The target is a MSMEG_0570 family nitrogen starvation response protein from Burkholderiales.

Target sequence: MPVTHFRVRWPDGEEADCYSPSSVVTGFFTPGEAYALADFVARSREALGLASERVRAKYGYACSAAMDQLAQIEDRAGRFGDVPEAAVTVIGFR

Starting nanobody, numbered sequentially along the chain: QVQLVESGGGLVQAGGSLRLSCAASGSKLLLNAMGWYRQAPGKQRELVAAIFASGLTFYADSVKGRFTLSRDNAKNTVYLQMNSLKPEDTAVYYCNVNLFDFYWGQGTQVTVSS

Here is the predicted structure of the unmutated complex.
Amino acid sequence: MPVTHFRVRWPDGEEADCYSPSSVVTGFFTPGEAYALADFVARSREALGLASERVRAKYGYACSAAMDQLAQIEDRAGRFGDVPEAAVTVIGFR
Amino acid sequence: QVQLVESGGGLVQAGGSLRLSCAASGSKLLLNAMGWYRQAPGKQRELVAAIFASGLTFYADSVKGRFTLSRDNAKNTVYLQMNSLKPEDTAVYYCNVNLFDFYWGQGTQVTVSS
């Protein structure tokens, strides 16, 4: 329901905060767990899709911020396409 | 090309039950998330229930406790059991894969009379 960020560590060690307009994202990741790159992207797509739908149901318009965040995740993940066993760690939520 | 076929709609009195089915067919092998939307005349399409690859489920507040979603992966089919139906549940129900999106079925009409 409230805005939630999930902090991640990309395969190159860089950390980033990813935005979600809803706390539903907390159901898709376990803090501290590393996810294979493709699995992280799939979970992010599901989580941000659900978060966007909750905003649309409450306010009547799609959440562009959720879609932008997903696009950023997909773009960033593409940078690691040739890294064997690339993984993303979900550090936690705030 | 993925084809989605909804079935199980119909006319039912308030308080009654229906079970909707959504069968996916075509060349797409794996479906990560499946869900049900509904659209009443003059309203926006709304997400009613979803089941994710993890097994996590979502229900809209208006249907919690009355609707139950389940999935049979061997049949590539999702079911929506709708109990304690109300006139406000009247809508065309659509199933969908990948919640952002791209493949809608034809829809099945659910009409709940008072």

Every structure here, and every gain or loss in binding, is computed rather than measured.

Q: If the binder carried F52L+L56R+F100T, would its binding to the target get stronger?

A: No, it is predicted to weaken. In the starting design, CDR2's F52 rests against the target's F28, E46 and L50, and its neighbor L56 also touches F28. CDR3's F100 lies across the target's R45, L48, G49, S52, M67 and L70. The variant cannot be placed confidently, and no single edit can be blamed.

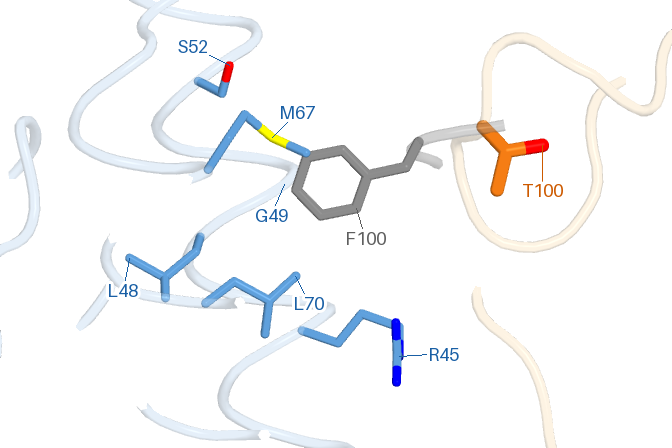
F100T laid onto the earlier pose near target R45, M67 and L70, with the old side chain gray, the new one orange and target residues blue. Only one of the repeated predictions is pictured each time, with dashes for its possible hydrogen bonds; the discussion ignores those that don't recur across predictions.

Q: How does binding shift, if at all, with F52Q?

A: It shifts downward in the model, and the pose becomes uncertain. A polar, flexible glutamine is probably a poor substitute for a flat ring against the target's nonpolar F28 and L50.

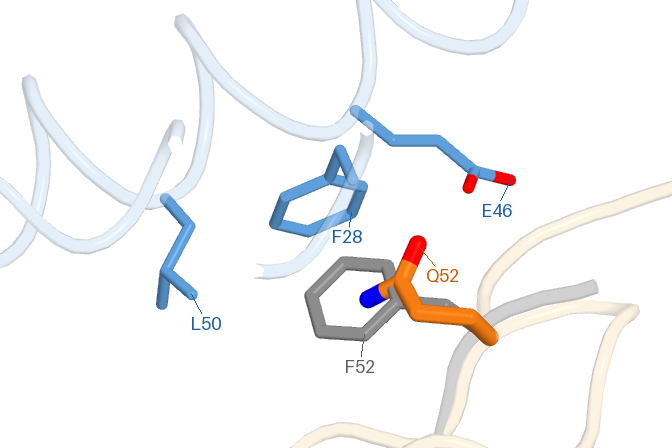
F52Q laid onto the earlier pose, beside target F28, E46 and L50.

Q: If we introduce F52V+F100L, should we expect the binder to improve?

A: No, expect a decline. Both replacements are hydrophobic but smaller than the rings they displace, and no reliable pose emerges. Hydrophobicity alone seems insufficient at one or both sites.

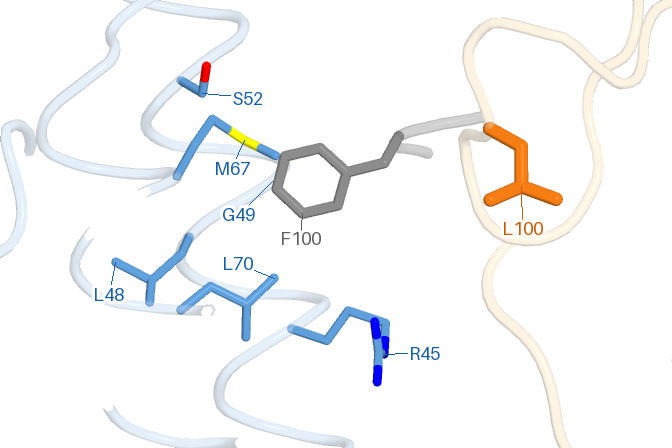
F100L laid onto the earlier pose, near target R45, M67 and L70.

Q: What is the expected affinity change for F52K?

A: A predicted decrease. Lysine could in principle pair with the target's E46, but the model finds no convincing arrangement. The ring's packing on target F28 and L50 is likely worth more than a complementary charge.

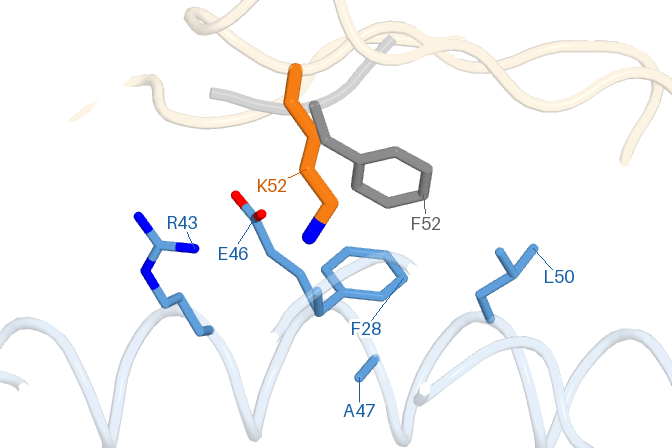
F52K laid onto the earlier pose, among target F28, R43, E46 and L50.

Q: Would F52M+L56Q+F100W strengthen binding?

A: No, the prediction is weaker binding. The two CDR2 residues touching the target's F28 become more flexible, one of them polar, while position 100 gets a larger ring. With the pose in doubt, their effects cannot be separated.

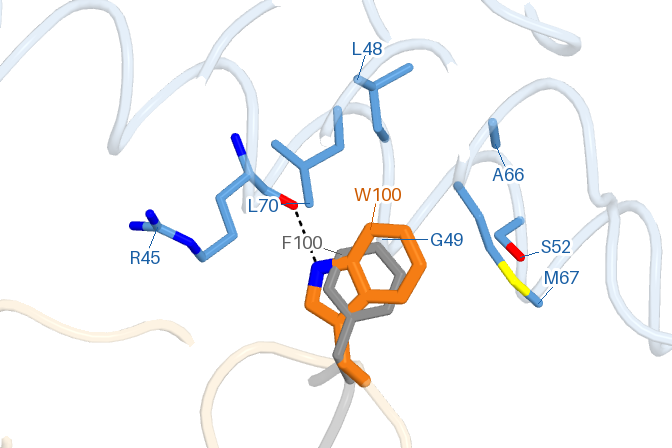
F100W with target R45, L48, M67 and L70.

Q: Which way, if any, does binding move with A53S?

A: Upward, by the model's estimate. The binder's A53, in CDR2, only grazes the target's E46. Serine makes two hydrogen bonds to that glutamate, one involving the backbone. A hydroxyl suits a carboxylate partner and adds little bulk, which plausibly explains the gain. This variant becomes the current lead.

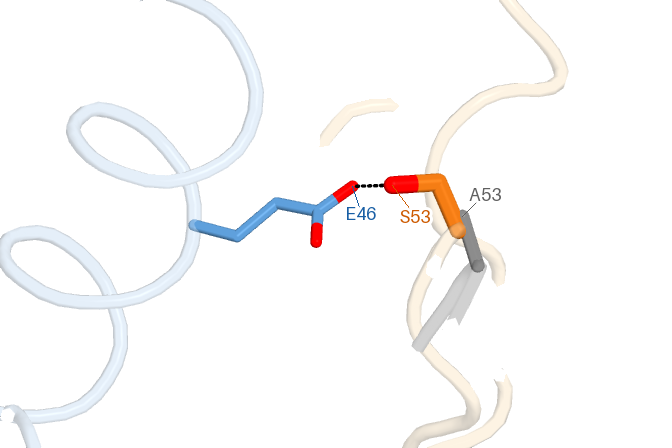
A53S beside target E46.

Q: Should we expect an improvement from adding F100D?

A: No, expect a steep decline, with no dependable pose. In the current lead, F100 covers the target's R45, L48, G49, M67 and L70. Despite the arginine, this patch is mostly nonpolar, and a negative charge may be costly to hold against it.

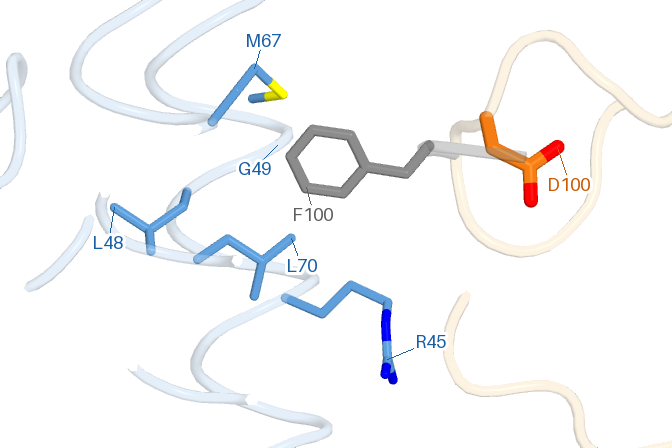
F100D laid onto the earlier pose, near target R45, M67 and L70.

Q: What affinity change is expected for N32R+L56N+F100N?

A: A large computed decrease. CDR1's N32, which just brushes the target's E46, becomes a long cation, while asparagines replace the hydrophobic residues against target F28 and the M67 and L70 patch. The binder's position is unresolved, and any of the three could be responsible.

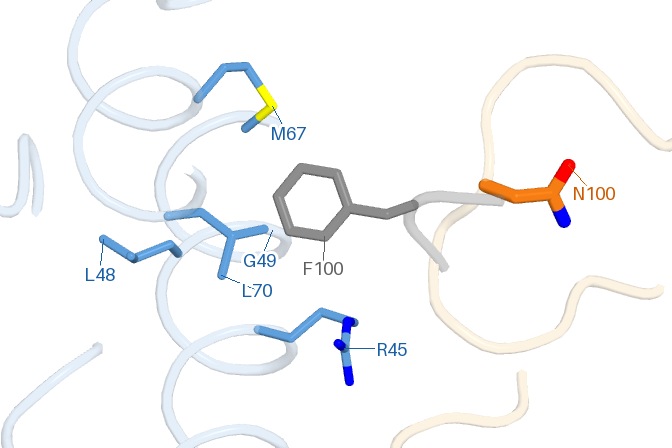
F100N laid onto the earlier pose, near target L48, M67 and L70.

Q: If the binder carried F52H+F58V+F100Q, would it bind more tightly?

A: No, it is predicted to bind far more weakly. Three phenylalanines go at once, including CDR2's F58, which shares the target's L50 with the binder's F52. The model cannot settle on a pose, perhaps because so much nonpolar surface disappears together.

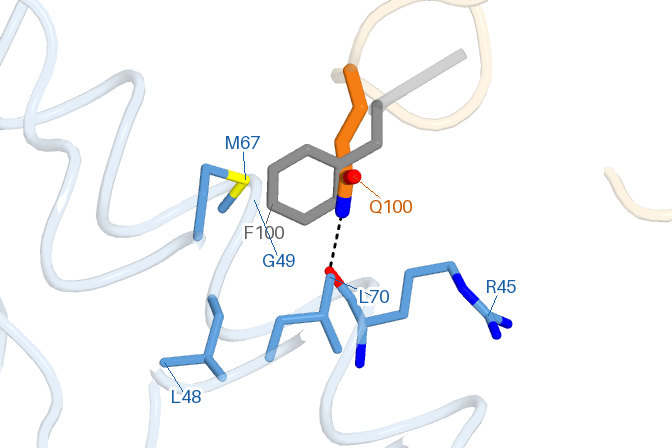
F100Q with target R45, L48, M67 and L70.

Q: How does binding respond to L56R+F58M?

A: The modelled binding drops sharply. A charge replaces the leucine against the target's F28, and a flexible chain replaces the ring against its L50. There is no trustworthy pose, and this round cannot divide the cost between them.

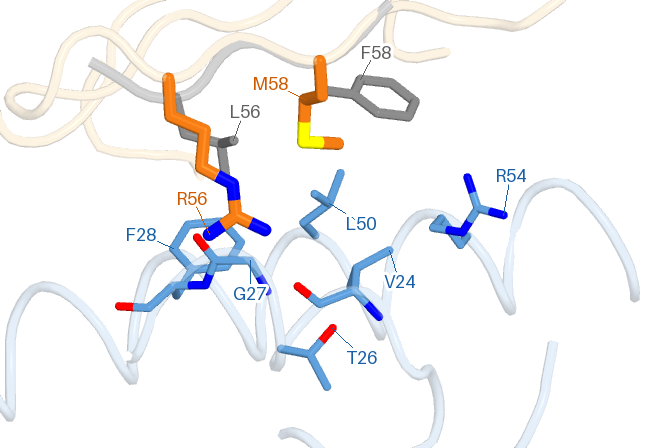
L56R+F58M laid onto the earlier pose, near target G27, F28, L50 and R54.

Q: If we introduce F58L alone, should the binder improve?

A: No, expect a large decline. Leucine keeps the position hydrophobic, yet the binder is no longer placed with confidence. Its shape may fit poorly against the target's L50 in this design, though the contacts don't establish why so mild a change costs so much.

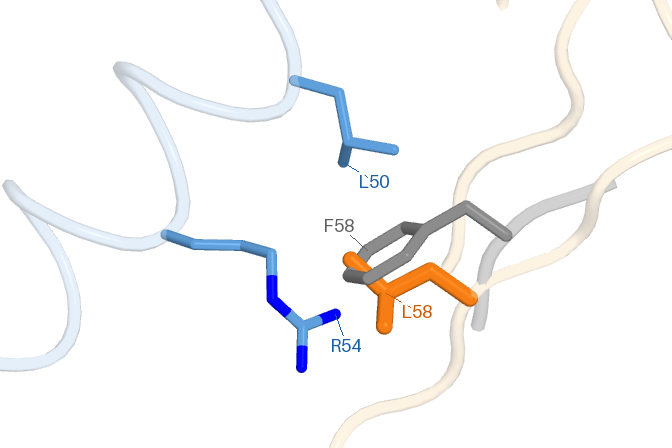
F58L beside target L50 and R54.

Q: What is the expected affinity change for L56R by itself?

A: A large predicted decrease, again without a firm pose. Leucine offers the target's F28 a nonpolar partner, whereas arginine brings a positive charge near the target's own R43. That mismatch could have contributed to both earlier rounds containing this edit.

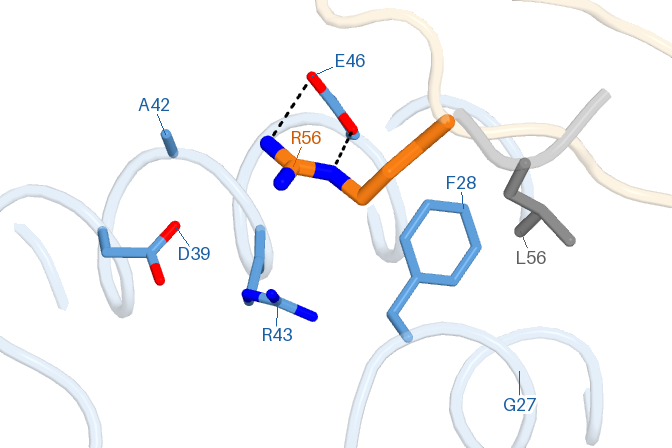
L56R among target F28, D39, R43 and E46.

Q: Would binding get stronger with A33S+F52N+F100G?

A: No, it is computed to weaken greatly. CDR1's A33, which sits against the target's E46, gains a hydroxyl, and the rings over target F28 and M67 give way to asparagine and glycine. Lost packing is a reasonable guess, but the pose is too uncertain to tell.

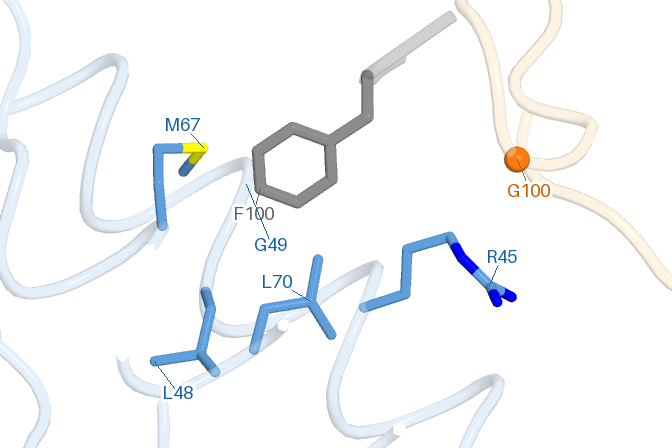
F100G laid onto the earlier pose, near target R45, M67 and L70.

Q: How does binding shift, if at all, with N32S+M34V+L99F?

A: It shifts upward in the prediction. CDR3's L99 has no lasting contact with the target, but F99 reaches its E46 and G49. Glycine leaves a flat spot on a helix where a ring can lie close. The binder's S32 gives up a faint touch on E46, and position 34 stays off the interface. The new ring is the likeliest contributor, though it is not tested alone. All three edits enter the current lead.

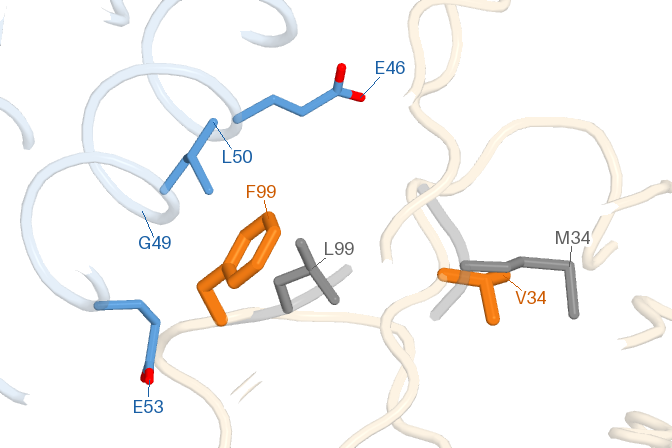
L99F and M34V, with target E46, G49, L50 and E53.

Q: If we introduce S53K, should we expect the binder to improve?

A: No, expect a steep decline. Lysine keeps the backbone hydrogen bond to the target's E46 and leans against that residue, but serine's second hydrogen bond is gone and no salt bridge replaces it. The site seems to prefer a short, well-placed donor to a long, charged one.

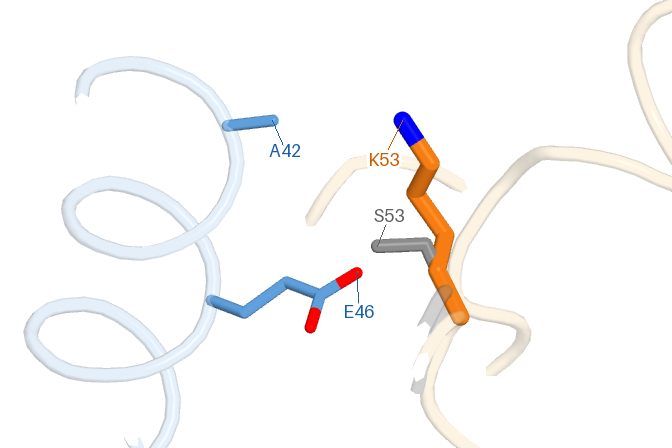
S53K beside target A42 and E46.

Q: What affinity change is expected for F52N alone?

A: A large modelled decrease, with no clear pose. Asparagine is probably too small and polar to span the target's F28, E46 and L50 as the ring does. Glutamine and lysine point the same way.

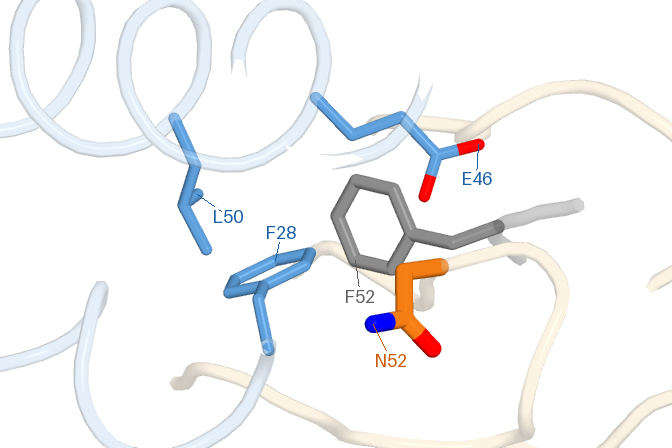
F52N with target F28, E46 and L50.

Q: If the binder carried S54I, would its binding get stronger?

A: Yes, it is predicted to. CDR2's S54 makes no consistent contact, while isoleucine nestles against the target's F28 and R43. A branched hydrocarbon suits both an aromatic ring and the nonpolar stem of an arginine, so it likely extends the patch that the binder's F52 and L56 already cover. S54I joins the current lead.

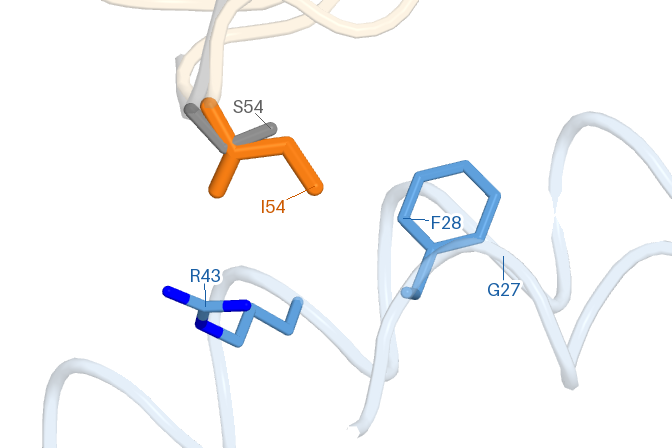
S54I with target G27, F28 and R43.

Q: Which way, if any, does binding move with L31T+F100S?

A: The computed binding moves upward. CDR1's position 31 goes from no regular contact to a light touch on the target's E46. The binder's F100 had been resting on target G49, M67 and L70, and serine gives all that up.

Elsewhere, the binder's F99 gains contact with target L50 and E53, and its framework Y37 gains a hydrogen bond to E53, while its framework R45 loses a backbone hydrogen bond to target R56. With a ring now at 99, the one at 100 may be dispensable, and removing it may let the binder settle differently. Neither edit is isolated, and both carry forward.

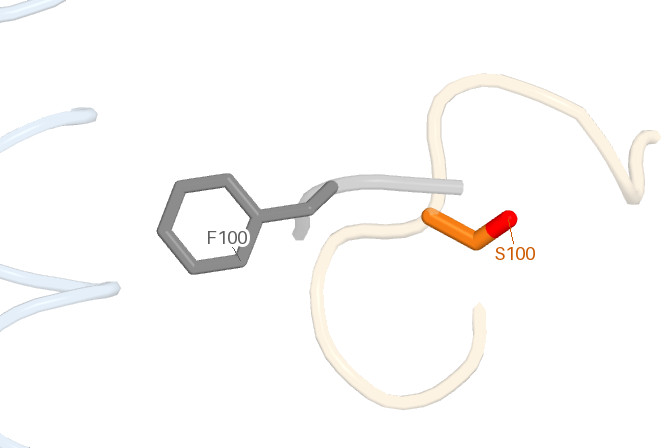
F100S, with the old binder laid onto the new pose and no target residue close enough to draw.

Q: Should we expect an improvement from L30S+L56M+F58I?

A: Yes, an improvement is expected. The binder's position 30 stays clear of the target. M56 keeps leucine's contact with target F28 but not with G27. F58 had been lying against target L50 and R54, whereas I58 only skims L50. CDR3's N98 gains contact with the target's R45.

These contacts don't readily explain the gain, and no single edit can claim it. Given the earlier F58L result, what position 58 tolerates may depend on side-chain shape or on the surrounding edits. All three are kept.

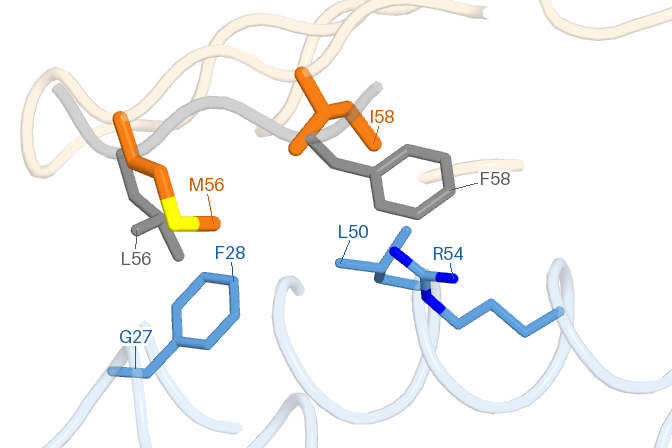
L56M+F58I with target G27, F28, L50 and R54.

That variant is the best design overall, with a confidently modelled interface and far better predicted binding than the start. It carries L30S+L31T+N32S+M34V+A53S+S54I+L56M+F58I+L99F+F100S.

Final sequence: QVQLVESGGGLVQAGGSLRLSCAASGSKLSTSAVGWYRQAPGKQRELVAAIFSIGMTIYADSVKGRFTLSRDNAKNTVYLQMNSLKPEDTAVYYCNVNFSDFYWGQGTQVTVSS

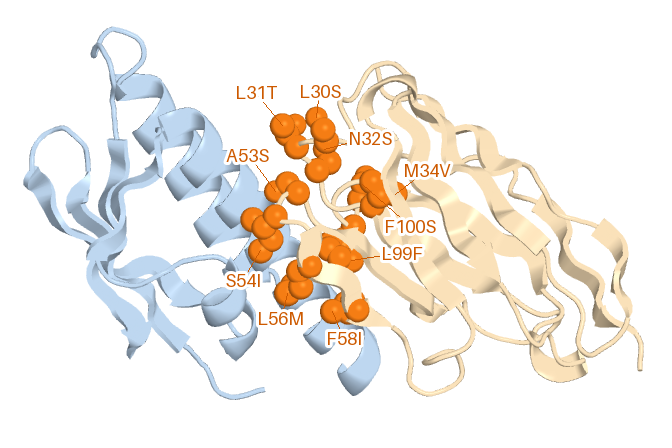
The whole final complex, with the target pale blue, the binder pale orange and side chains that differ from the start as orange spheres.

The predictions favor a binder that covers the nonpolar parts of this helical surface and meets its charges with well-placed polar partners. Around the target's F28, they favor phenylalanine at binder position 52, which also reaches target L50, a hydrophobic residue such as isoleucine at 54, and leucine or methionine at 56. A ring at binder position 99 lies over target G49, L50 and E53, with the binder's N98 against target R45.

The target's E46 is best served by the binder's small S53, with A33 packed alongside. The binder's Y37 hydrogen-bonds to target E53, and its D101 forms a salt bridge with target R56.

The predictions disfavor polar or charged replacements at binder position 52, lysine at 53, arginine at 56 and aspartate at 100. Positions 58 and 100 appear to depend on context: F58L and F100D each fare badly alone, yet the best design has isoleucine and serine there, both introduced alongside other edits.